Engineer: The target is a ubiquitin-like domain-containing protein from Megamimivirinae, possibly a single domain of it: MERGVDVVIVTKAKQVDFYFDNKTRVHELKQKIMSLSWIYPHEQKLGVVSDNRPPFIISPYFSNITIEEAGIRRGDRIYVVRR

The starting design is a 94-residue minibinder: SRREVRREVVAEIVAIARKYGVTLSDEEQAGMRQLLKKLGGRAREFLRRFRAEIDAAIAANPSMSRDQRRALIFQTFFRLAEQMAGDTLDALYQ

Where does it sit?

Analyst: Mainly, its helices 2 and 4 lie against the target's loop residues Tyr61, Phe62 and Ile65 and the nearby helical Glu69. All structures and outcomes here are computed predictions, plausible but unconfirmed by measurement.

Engineer: With that as the parent sequence, what does Asp67 to Ile do?

Analyst: Predicted binding is far weaker. Asp67, in helix 4, forms a salt bridge with the target's Lys23. Isoleucine has no charge to offer, which may be why this variant has no reliable pose.

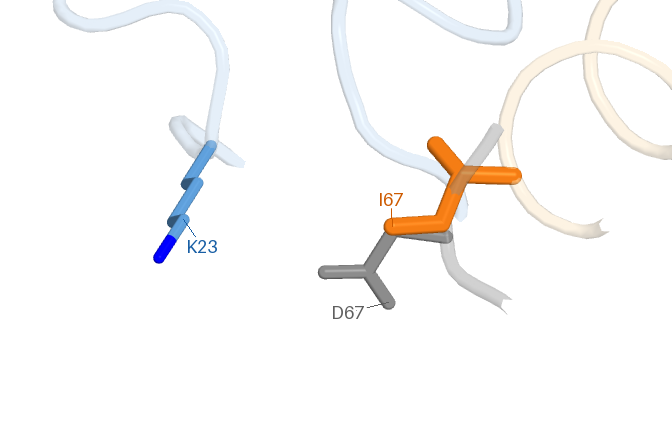
Asp67 to Ile near target Lys23, with the old side chain gray, the new one orange and target residues blue. Dashes in these pictures mark polar contacts in a single prediction; the description keeps to bonds found in a majority of the models.

Engineer: And Glu28 to Lys, in helix 2?

Analyst: Predicted binding is about the same. Glu28 rests against target Phe62 and Ile65, whereas lysine only grazes them. The negative charge seems dispensable.

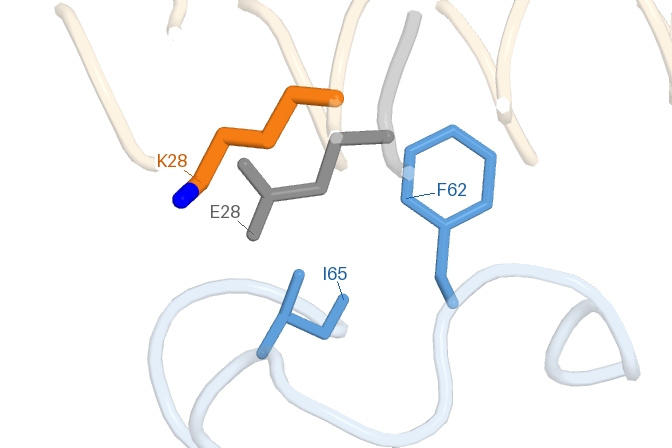
Glu28 to Lys, with target Phe62 and Ile65.

Engineer: What about Arg70 to Ile, in helix 4?

Analyst: That gives much weaker predicted binding. Arginine lies against the target's Glu69 and makes a salt bridge with it. Isoleucine cannot pair with that charge, and the binder's placement becomes uncertain.

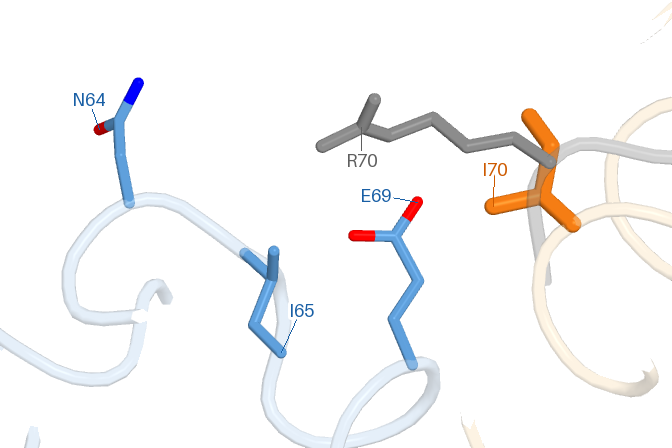
Arg70 to Ile, with target Asn64, Ile65 and Glu69.

Engineer: Leu35 to Pro?

Analyst: Binding is expected to be far weaker, with no dependable pose. Leu35 touches target Phe62, but proline also lacks the backbone hydrogen a helix relies on, so it probably distorts helix 2.

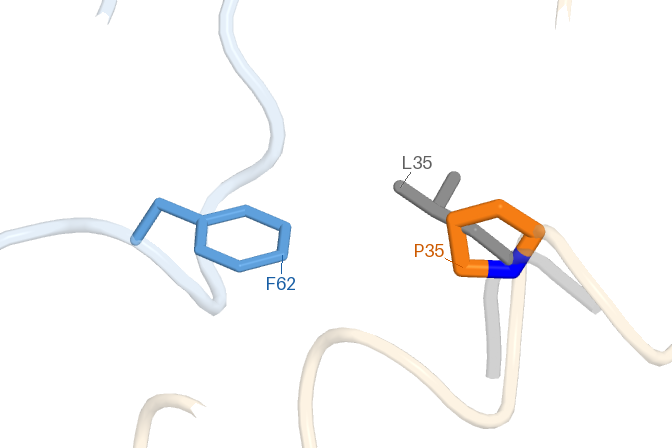
Leu35 to Pro, overlaid on the parent's pose beside target Phe62.

Engineer: How does Arg70 to Gln fare?

Analyst: It is predicted to bind far more weakly, and its position is unresolved. Glutamine is polar but neutral, which suggests that hydrogen bonding alone cannot replace the salt bridge to target Glu69.

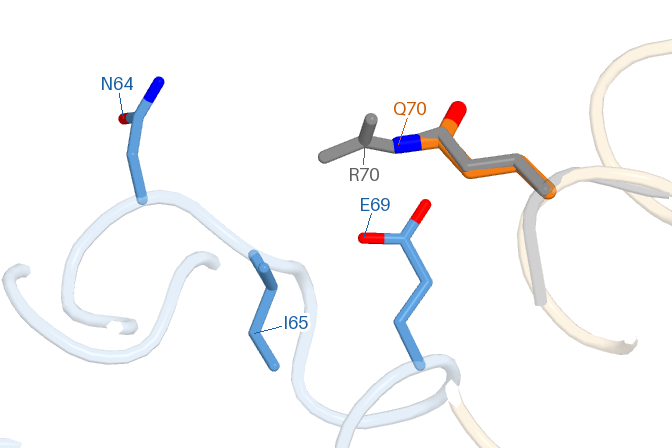
Arg70 to Gln, overlaid on the parent's pose beside target Asn64, Ile65 and Glu69.

Engineer: And Arg70 to Lys?

Analyst: Predicted binding is weaker, a smaller drop than with isoleucine or glutamine, though the pose is still uncertain. Positive charge seems to help, while arginine's longer reach and broad tip may suit target Glu69 better.

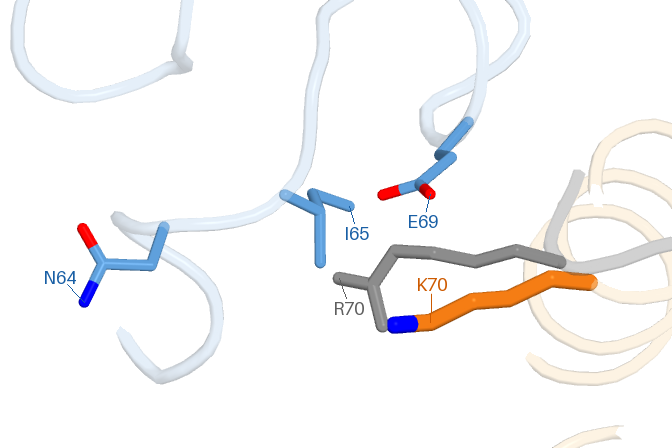
Arg70 to Lys, with target Asn64, Ile65 and Glu69.

Engineer: What happens with Phe74 to Asp?

Analyst: Modelled binding becomes far weaker, without a trustworthy pose. This helix 4 ring covers the target's Phe62, Ile65 and Glu69. Aspartate would put a small negative group beside nonpolar surface and another acid, probably a poor match for both.

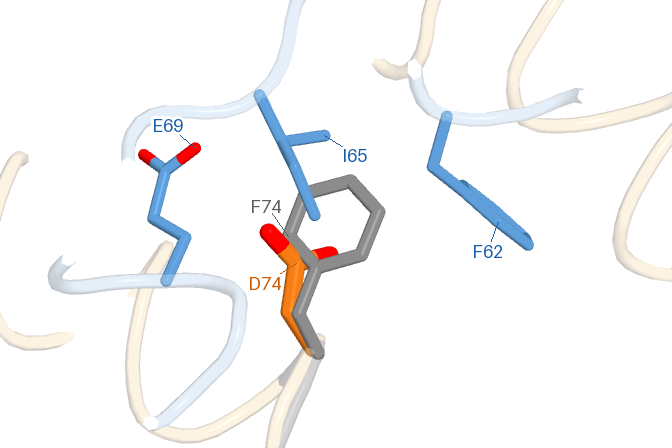
Phe74 to Asp, overlaid on the parent's pose beside target Phe62, Ile65 and Glu69.

Engineer: Gly31 to Val, in helix 2?

Analyst: Far weaker binding is predicted, and no clear pose emerges. Glycine just brushes target Tyr61 and Phe62. Valine branches close to the backbone, so it may crowd those rings or sit poorly in the helix.

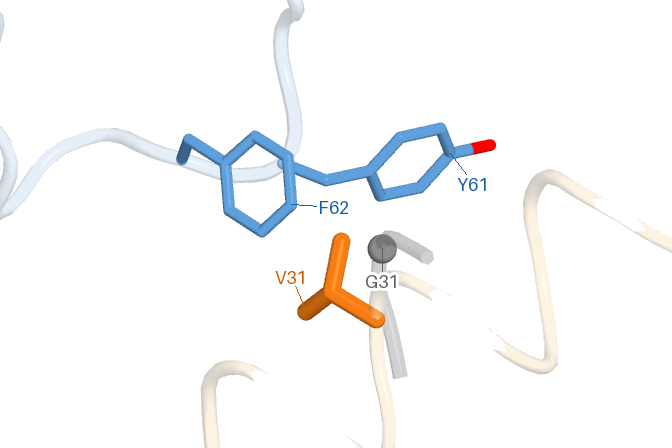
Gly31 to Val, with target Tyr61 and Phe62.

Engineer: What about Leu89 to Phe, in helix 5?

Analyst: Predicted binding is far stronger. Leucine hardly reaches the target's Pro55, while phenylalanine settles against both Pro55 and the strand residue Val49. The larger ring likely covers nonpolar surface that leucine leaves open. Elsewhere, binder Leu35 gains contact with target Tyr61, and binder Phe78 with target Ser59. This variant becomes the parent sequence.

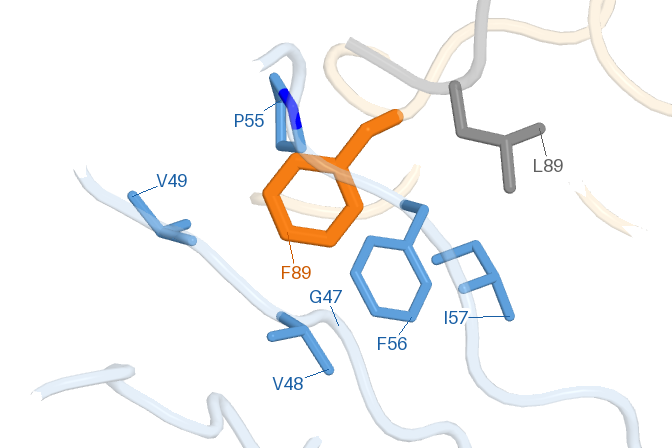
Leu89 to Phe, with target residues including Val49 and Pro55.

Engineer: And Glu28 to Asp?

Analyst: The prediction is weaker binding. Glutamate leans on target Phe62, which the shorter aspartate only skims, and binder Leu35 also loses that ring. Since lysine gives up similar packing at position 28 harmlessly, the contacts don't fully explain this.

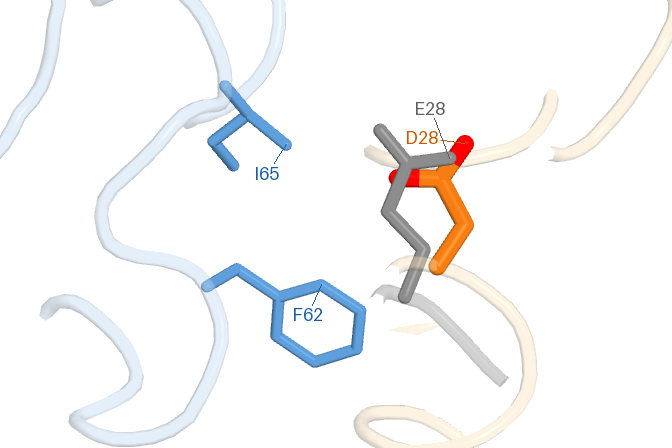
Glu28 to Asp, with target Phe62 and Ile65.

Engineer: What does Glu82 to Gln do, in helix 4?

Analyst: It makes predicted binding stronger. Both side chains lie against target Phe56, but glutamine adds hydrogen bonds to the backbone of target Pro55 and Ile57. Its amide can donate to backbone carbonyls, as a charged glutamate cannot, which plausibly outweighs binder Glu28 and Leu35 slipping off target Phe62. The mutation joins Phe89 in the parent sequence.

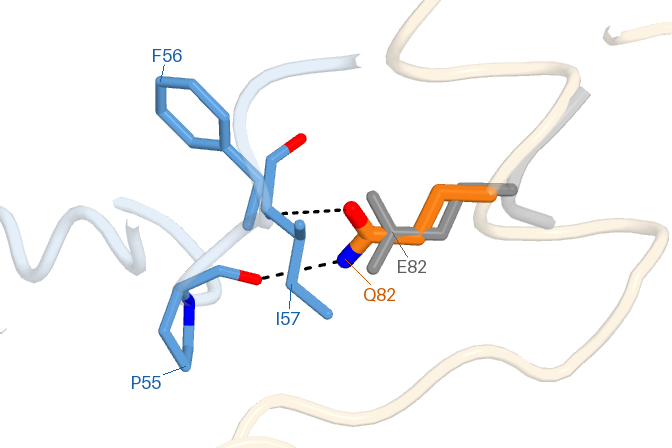
Glu82 to Gln, with target Pro55, Phe56 and Ile57.

Engineer: Leu35 to His?

Analyst: Predicted binding is essentially unchanged. Histidine keeps leucine's contact with target Tyr61 and adds a hydrogen bond to target Ser59, perhaps only repaying the cost of taking a polar group out of water. The parent sequence keeps leucine.

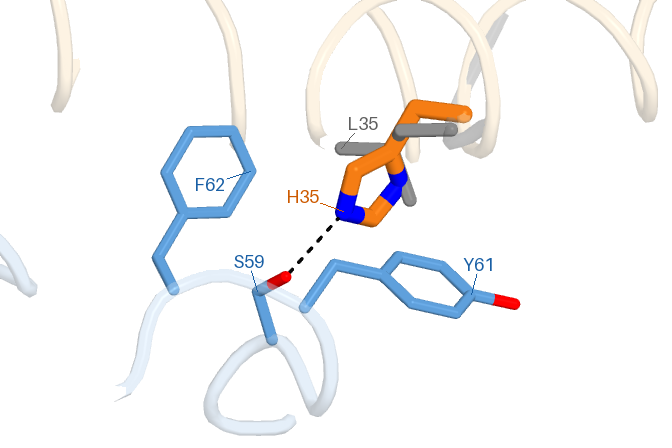
Leu35 to His, with target Ser59, Tyr61 and Phe62.

Engineer: How about Ala91 to Asp, in helix 5?

Analyst: Binding is predicted to be stronger. Alanine has no lasting contact, whereas the backbones of binder Asp91, Leu92 and Gln94 now hydrogen bond to target Lys45. The negative charge may help draw the binder's tail toward that lysine, although no salt bridge appears. This mutation is carried forward too.

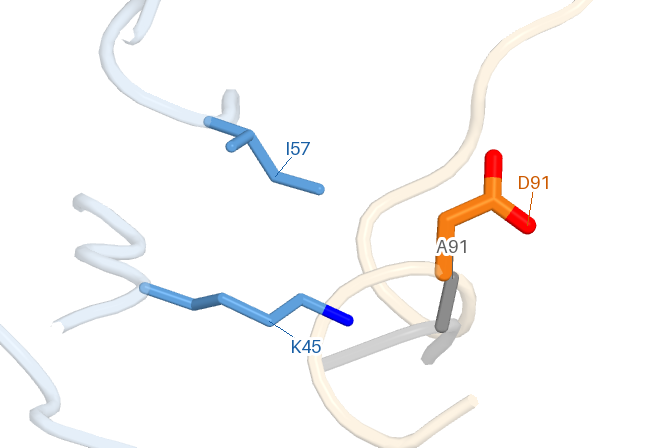
Ala91 to Asp, with target Lys45 and Ile57.

Engineer: And Gly31 to Leu?

Analyst: Computed binding is weaker. Leucine presses on target Tyr61 and Phe62, which glycine scarcely meets, but hydrogen bonds disappear from binder Glu27 to target Asn64 and from binder Gln82 to target Pro55. The added bulk probably shifts the binder.

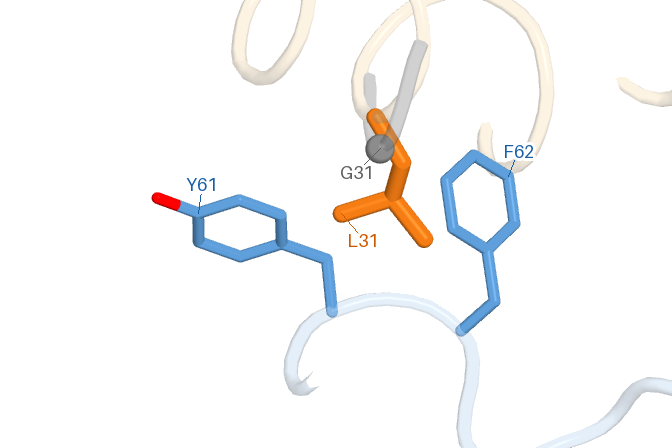
Gly31 to Leu, with target Tyr61 and Phe62.

Engineer: Phe78 to Gly, in helix 4?

Analyst: Predicted binding is much weaker. The ring spans target Ser59, Phe62, Ile65 and Ala70, and glycine holds none of them. The salt bridge from binder Asp67 to target Lys23 goes too. Glycine likely leaves a cavity and loosens the helix.

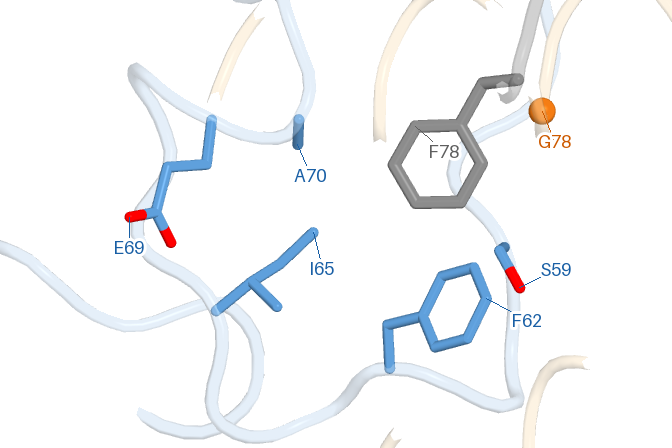
Phe78 to Gly, with target Ser59, Phe62, Ile65, Glu69 and Ala70.

Engineer: What about Gln82 to Asp?

Analyst: That variant is expected to bind far more weakly. Aspartate loses the hydrogen bond to the target's Pro55 backbone and most contact with Phe56, presumably because it is short and cannot donate. Binder Leu92 also comes away from target Lys45 and Leu46.

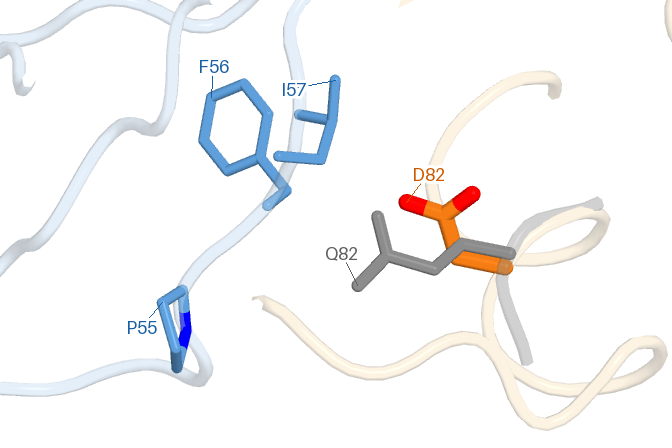
Gln82 to Asp, with target Pro55, Phe56 and Ile57.

Engineer: Which design ranks best overall?

Analyst: The one combining Leu89 to Phe, Glu82 to Gln and Ala91 to Asp. Its interface is modelled with confidence, and its predicted binding is far stronger than the starting design's. Its sequence is: SRREVRREVVAEIVAIARKYGVTLSDEEQAGMRQLLKKLGGRAREFLRRFRAEIDAAIAANPSMSRDQRRALIFQTFFRLAQQMAGDTFDDLYQ

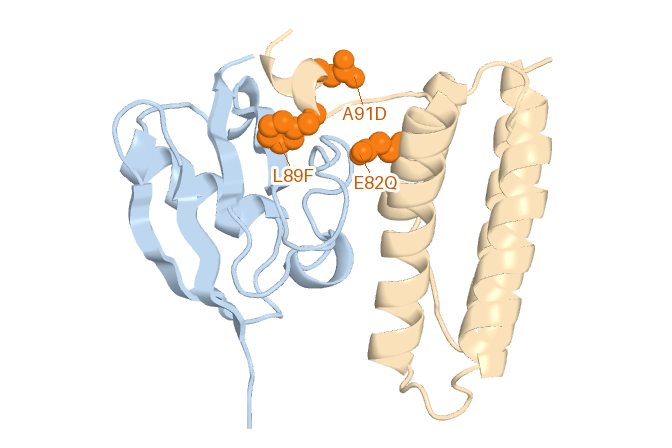
The final complex, with the target pale blue, the binder pale orange and side chains that differ from the start as orange spheres.

Engineer: So what does this target want from a binder?

Analyst: The predictions favor large nonpolar rings on two patches: binder Phe74 and Phe78 over target Phe62 and Ile65, and binder Phe89 against target Val49 and Pro55. Around these they favor matched polar groups: Asp67 for the target's Lys23, Arg70 for its Glu69, the Gln82 amide for its Pro55 backbone, and Asp91 near its Lys45.

Binder position 28 tolerates lysine and position 35 histidine, without gain. The predictions argue against aspartate at 28, an acid at 74 or 82, proline at 35, bulk in place of Gly31, stripping away the ring at 78 or the charge at 67, and replacing Arg70, even with lysine.